Designing a minibinder against a Bdellovibrio outer membrane beta-barrel protein

The target is an outer membrane beta-barrel protein from Bdellovibrio, or possibly one domain of it.

Target sequence: MKKLALVVFATLGVMTSAAMADVDYQLEVGVRQQSADVESPSTAKSQMGMQFGATAHMPFGDKWHFRTGMLYTQRPLIVETGAVETKVSVNYLDIPLALMFKFEEHIGVFFGFQLGLNIDKTNAEDVKSPMLPIVIGTSFKFAPNLGGVLYYDNGDELAEGIEKSRAVGANLMITFD

Starting binder sequence: LKKKIRKILIGLAFAQIQHKLIVKVLEKQIKELKEKDEDKEEERRELEEIIEALKENNRQVQEQFIAQLEEALEEQ

Predicted starting complex, target first:
């Protein structure tokens, strides 16, 4: 919780200093491979989920940007106990809070946090919310309005008995002019 | 110049939608914590503090957008 408060306050400072006319806004849609560990005697199988929404890359320095947004993120798993498989679905509103360095106009890297707020669940108890995964990734543009994002996020607890939440994802990025 | 004003207005809309979504979900969580367990009081209080900080930040963001919009209109 103290770590969450610190991230929120740092985000507030960055958002109030941005030159709003220079912010790049995007729609993002993609897929992600979700993994986690579960308590014995169960095991977890990785599952593919989706992520989509809108993001903003807010300039605040020469090549420095702040990545934020509103992303719907699916974190699905299959939990096996004996011969029984249970489909677990935990879905979040993710707010990226990441620092981005753009080497060029068309390529950058970002690192930071995602504020994950649970909005629905299936077959999971005591879902972690707020969740504050670490995220690292890269963004790139193929064309003026079209690009991509590749990322890895790593949280800890996802729900009771489900830990070490992690995912790798790829999003298509459509930038508004 | 029209493009600059359009981006400022899009930015304000983006910030307001983001703010409302975050607060809505946090308020839902606070309601659920009140129903669940007295031992969750500190978690609820921390969420309430985050909401209050977000409200103050949103006020400052609105003021900054208005100031930047006024500056852009003067350049017109």

Every structure and binding outcome here comes from computation, and none has been measured in an experiment.

The first mutant has glycine in place of the binder's Asp37, a loop residue with no steady target contact. In the predictions, it looks like an improvement and becomes the best design so far. Gly37 makes no steady contact either, so contacts do not explain the gain, though glycine's flexible backbone may suit the loop.

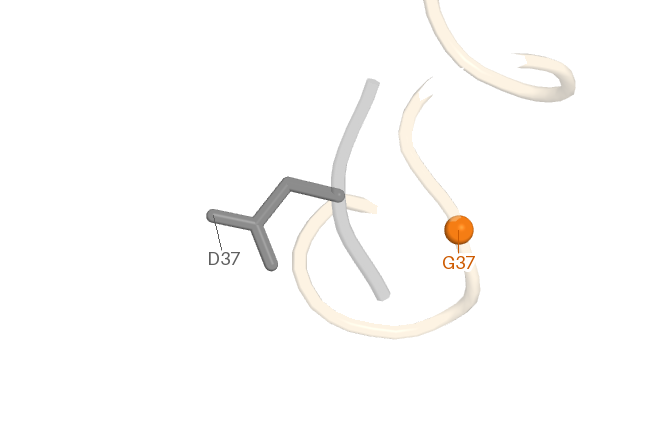
Glycine in place of Asp37, with no target residue near enough to draw; close-ups show the old side chain in gray, the new in orange and target residues in blue. In every panel, a dashed line is a polar contact in that particular model; the text counts only contacts that most of the models share.

Next comes aspartate in place of Glu46, which lies in the binder's second helix against the target's Met1. Predicted binding holds steady, and the swap is set aside. Asp46 keeps both the charge and the contact, suggesting that length matters little here.

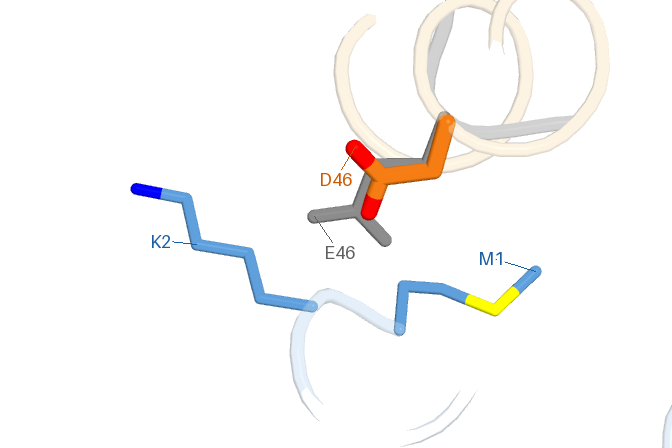
Aspartate in place of Glu46, with target Met1 and Lys2.

Gln18, in the binder's first helix, hydrogen bonds to the target's Thr68 and Gly69 backbone and rests against its Met70 and Ile95. With arginine in place of Gln18, binding is expected to improve, and this becomes the best design so far. Arg18 keeps those contacts except for Ile95. The binder's Lys28 and Gln29 gain hydrogen bonds to the backbone of target Ile119 and Asn118, respectively, while some packing nearby is lost. Arginine's long, hydrogen-donating side chain may let the helix settle more favorably along the barrel's strands.

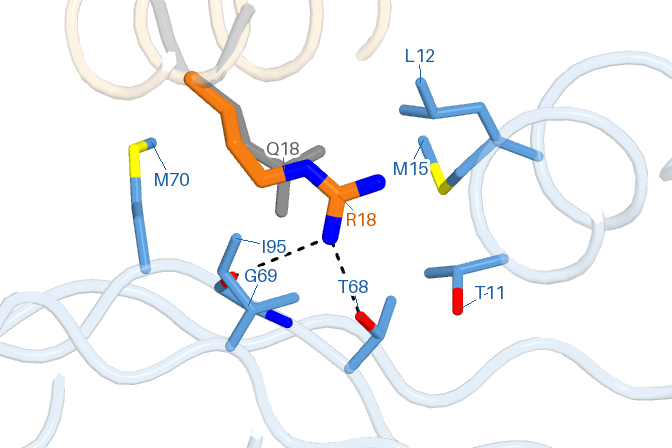
Arginine in place of Gln18, with target residues including Thr68, Gly69, Met70 and Ile95.

The following swap puts histidine in place of Lys3, a first-helix residue without a steady target contact. It seems to do nothing for predicted binding and is not kept. His3 also stays clear of the target, which probably explains the tolerance.

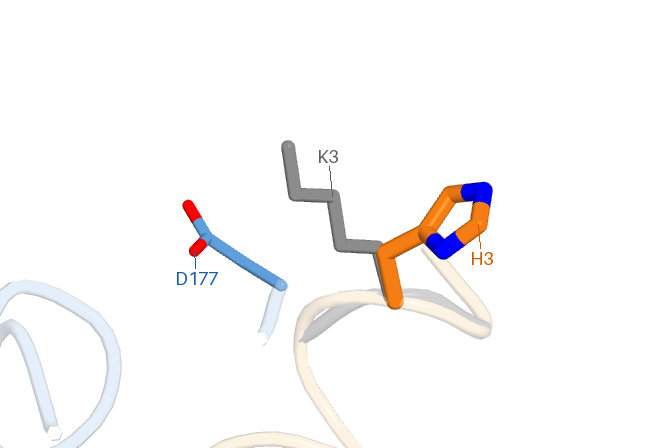
Histidine in place of Lys3, with target Asp177.

Glutamate in place of the neighboring Lys4 alters a side chain that leans on the target's Ala21. The modelled result looks like a wash, so lysine stays. Glu4 makes the same contact, which likely relies on the carbon stem the side chains share and not on their opposite charges.

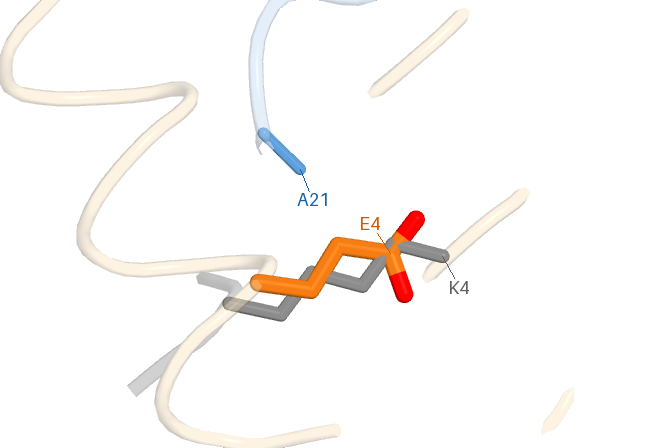
Glutamate in place of Lys4, with target Ala21.

Another mutant combines valine in place of Ile10, alanine in place of Arg18 and alanine in place of Val25, all in the first helix. On the target, Ile10 touches Tyr25, Arg18 engages Thr68, Gly69 and Met70, and Val25 touches Leu93 and Leu117. Predicted binding worsens, and the mutant is dropped. Val10 keeps its partner, but Ala18 retains only Met70 and Ala25 only Leu117. The binder shifts, and its Lys7 loses a salt bridge to target Asp24. Lost hydrogen bonds and smaller side chains are plausible causes, though no single swap can be blamed.

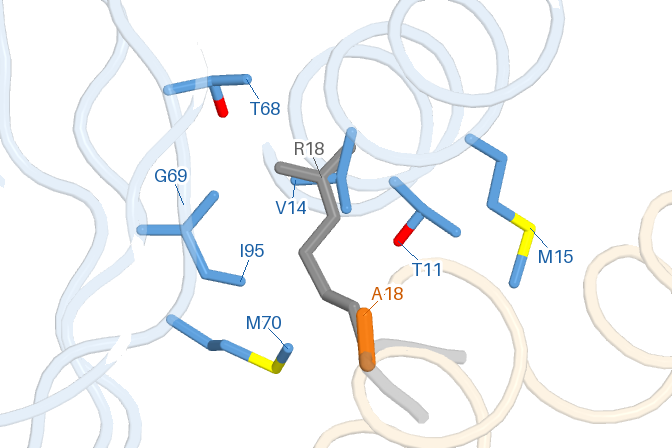
Alanine in place of Arg18, with target residues including Thr68, Gly69 and Met70.

Ala53, in the second helix, has no steady partner on the target. With glutamine in place of Ala53, binding is expected to stay about the same, and the swap is left out. Gln53 finds no partner either, so its extra reach apparently goes unused.

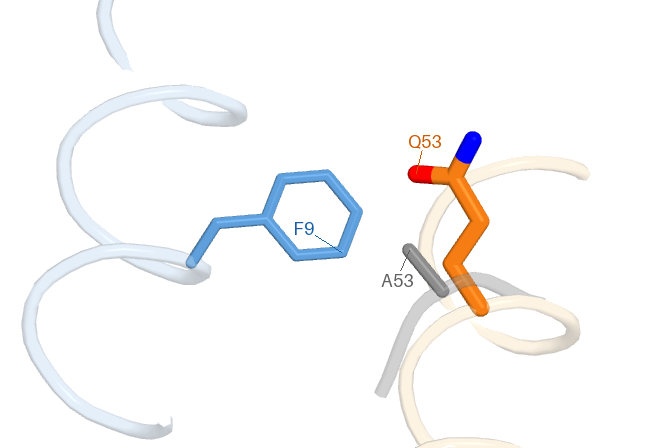
Glutamine in place of Ala53, with target Phe9.

Alanine in place of Ile8 shortens a first-helix side chain that only grazes the target's Ala21. The change seems to leave computed binding where it was and is not adopted. Ala8 makes no steady contact, suggesting that the original one contributes little.

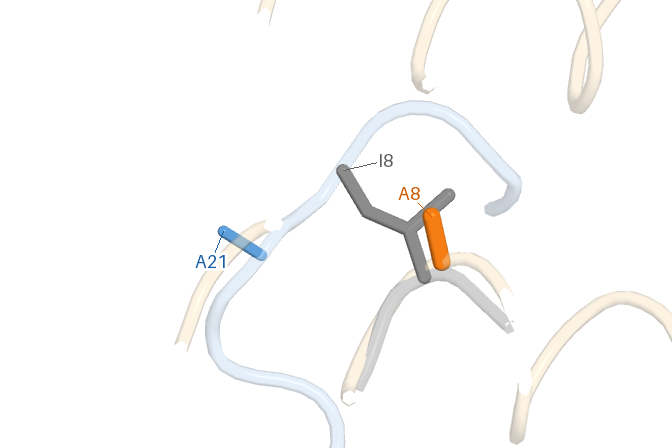
Alanine in place of Ile8, with target Ala21.

Valine in place of Ile50 trims a second-helix residue that has no steady target contact in the best design so far. This mutant looks like a draw in the predictions, so isoleucine remains. Val50 meets the target's Leu4 and Val7, and the binder's Leu54, Asn57 and Val61 pick up contacts with target Val7, Thr11 and Met15. Extra contacts in this region apparently need not improve a design.

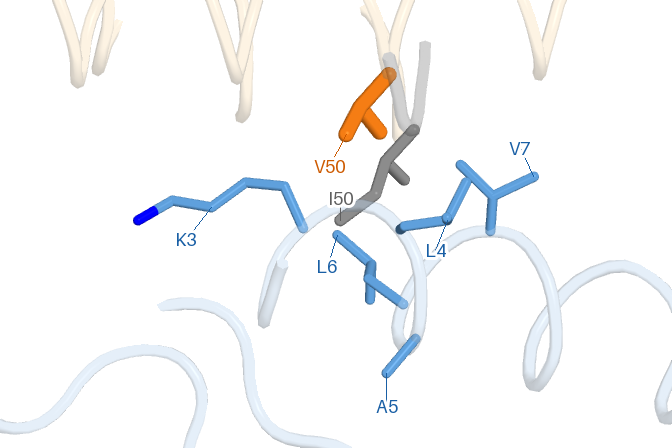
Valine in place of Ile50, with target Lys3 through Val7.

The binder's Arg6 hydrogen bonds to the backbone of Asp177, the target's last residue. With asparagine in place of Arg6, predicted binding is steady, and the swap is not retained. The shorter Asn6 loses the bond, which may be worth little at an exposed chain end where water competes for it.

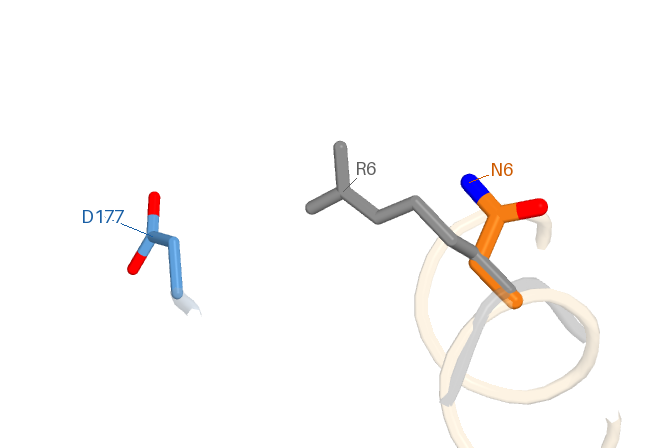
Asparagine in place of Arg6, with target Asp177.

Lys28, in the first helix, hydrogen bonds to the backbone of target Ile119. If asparagine goes in place of Lys28, modelled binding stays about the same, so lysine is kept. Asn28 loses the bond, while the binder's Leu21, Ile50 and Leu54 gain packing against target Met70, Leu4 and Thr11. Either the bond is minor or the packing compensates.

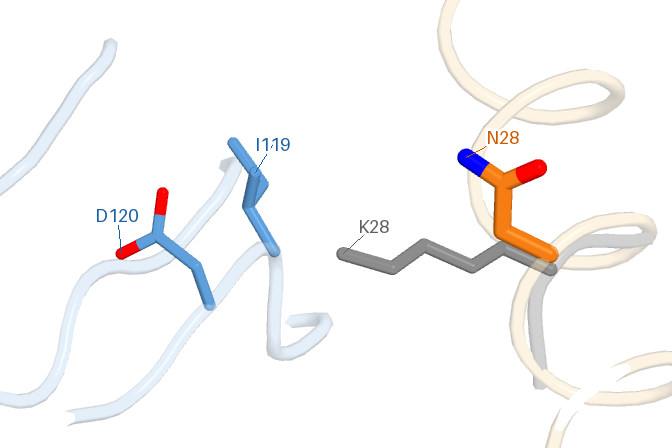
Asparagine in place of Lys28, with target Ile119 and Asp120.

Glutamate in place of Leu21 alters a first-helix residue that lightly brushes the target's Met70 and Leu93. The change seems to hurt predicted binding and is discarded. Glu21 only grazes Leu93, and the binder's Arg18 and Gln29 lose their hydrogen bonds to the backbone of target Gly69 and Asn118. A charge beside this greasy patch probably gives up water without finding a partner, disturbing its neighbors too.

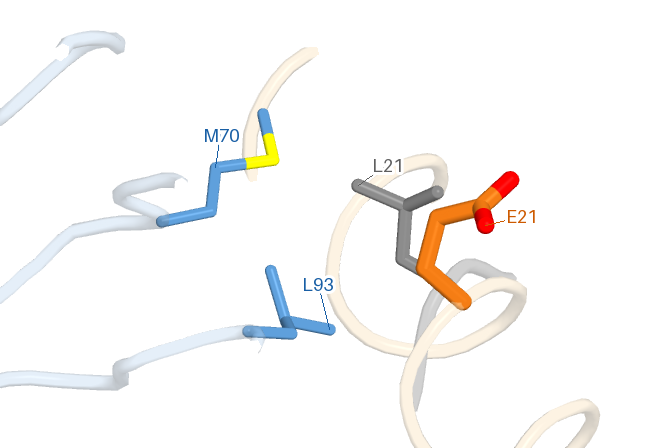
Glutamate in place of Leu21, with target Met70 and Leu93.

The next mutant has serine in place of Leu1, valine in place of Ala15 and histidine in place of Gln29. Leu1, at the binder's tip, and Ala15, in its first helix, have no steady target contacts, while Gln29 hydrogen bonds to the target's Ser129 and Asn118 backbone. The combination looks like a step forward in the predictions and becomes the best design so far. Ser1 stays free, Val15 grazes target Met15, and His29 preserves both bonds. The binder's Leu21 now sits against target Leu93. Snugger packing may help, but the credit cannot be divided among the swaps.

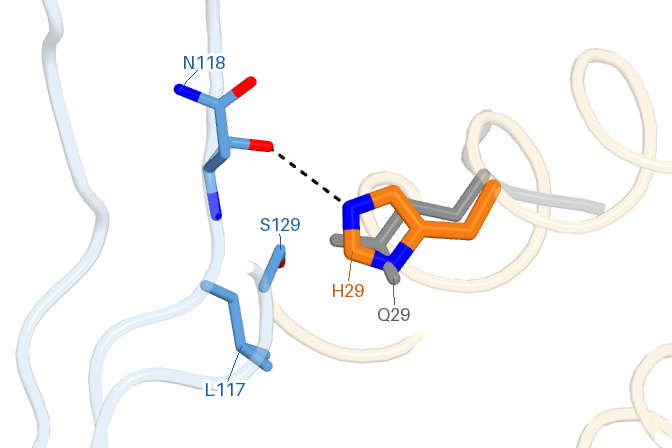
Histidine in place of Gln29, with target Leu117, Asn118 and Ser129.

Methionine in place of Gln68 changes a second-helix residue resting on the target's Met20. The computed verdict is unchanged binding, and glutamine stays. Met68 has the same partner, while the binder's Lys4 loses touch with target Ala21. A greasier side chain seems to offer no net advantage here.

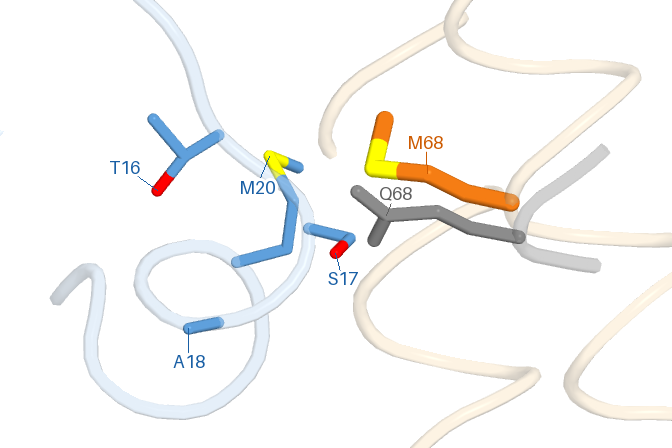
Methionine in place of Gln68, with target Thr16, Ser17, Ala18 and Met20.

Leu26, in the first helix, makes only glancing contact with the target's Leu4 and Leu117. With histidine in place of Leu26, binding is expected to be much the same, and the swap is passed over. His26 lies against Leu117, as the binder's Ile22 now does, suggesting that this spot has room for a somewhat polar ring.

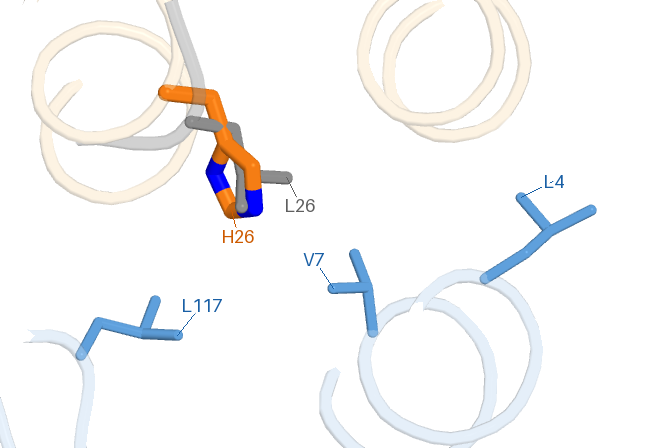
Histidine in place of Leu26, with target Leu4, Val7 and Leu117.

Glutamine in place of Lys2 removes a first-helix charge that has no steady target partner. The swap seems to make no difference to predicted binding and is not carried forward. Gln2 likewise makes no steady contact, probably because it lies outside the interface.

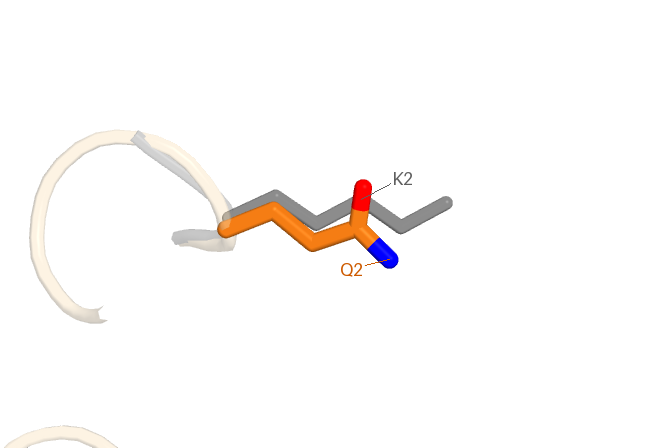
Glutamine in place of Lys2, with no target residue near enough to draw.

A further mutant has leucine in place of Phe14, methionine in place of Leu26 and aspartate in place of Leu54. Phe14, in the first helix, spreads across the target's Tyr25, Ala54, Thr55, Ala56, Gly69 and Met70. Leu26 brushes target Leu4 and Leu117, and Leu54, in the second helix, touches target Val8. Modelled binding takes a step backward, and the mutant is dropped. Leu14 reaches only Tyr25 and Met70, Met26 lies against Leu117, and Asp54 has no steady contact. New backbone hydrogen bonds from the binder's Lys7 and Gly11 to target Tyr25 do not rescue it. Losing the broad aromatic ring and putting a charge near Val8 are both plausible causes, but neither is tested alone.

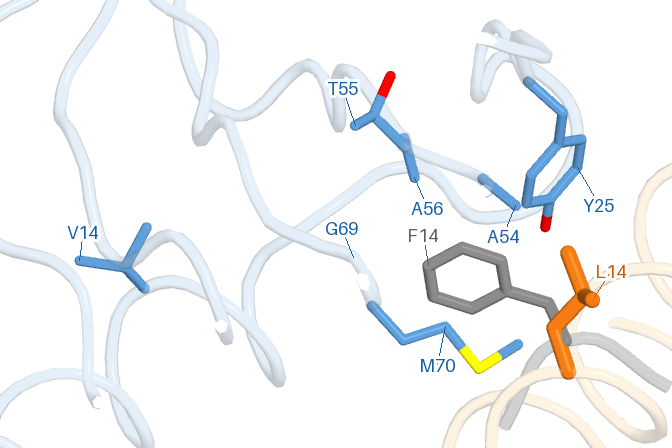
Leucine in place of Phe14, with target residues including Tyr25, Ala54, Thr55, Ala56, Gly69 and Met70.

The best design overall carries Ser1, Val15, Arg18, His29 and Gly37. Its predicted binding is far better than that of the starting design, and its interface is modelled with confidence.

Final binder sequence: SKKKIRKILIGLAFVQIRHKLIVKVLEKHIKELKEKGEDKEEERRELEEIIEALKENNRQVQEQFIAQLEEALEEQ

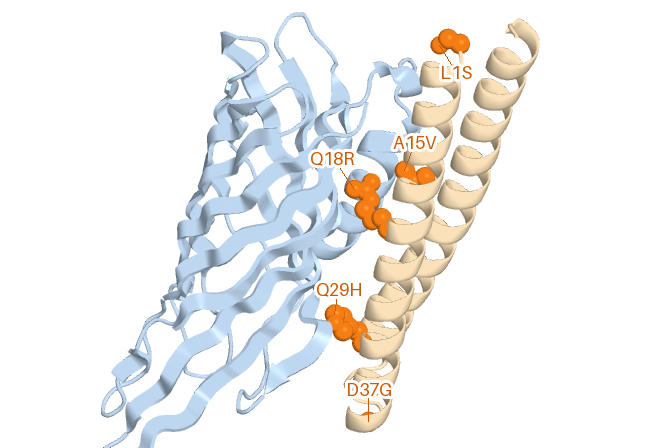
The final complex, with the target in pale blue, the binder in pale orange and side chains that differ from the start as orange spheres.

The predictions favor a binder that lays its first helix along the barrel's largely greasy strands. Hydrophobic side chains at binder positions 10, 14, 17, 21, 22 and 25 cover target Tyr25, Met70, Leu93, Ile95 and Leu117. Phe14 has the broadest footprint, and its ring appears suited to lying over small residues such as the target's alanines and Gly69.

Polar contacts accompany this packing. Arginine is favored over glutamine at binder position 18, facing target Thr68 and Gly69. Histidine or glutamine at position 29 bonds to target Asn118 and Ser129, and the binder's Lys7 pairs with target Asp24. The second helix adds contacts from Leu54, Asn57 and Phe65 to target Val8, Leu12 and Met20, and the binder's loop fares better with glycine than aspartate at position 37.

Binder positions 2, 3, 4, 6, 8, 26, 28, 46, 50, 53 and 68 tolerate the single swaps tried. The clearest thing to avoid is a negative charge at position 21. The predictions also disfavor shrinking positions 10, 18 and 25 together, and the combination of Leu14, Met26 and Asp54, although the individual cost of those swaps remains unknown.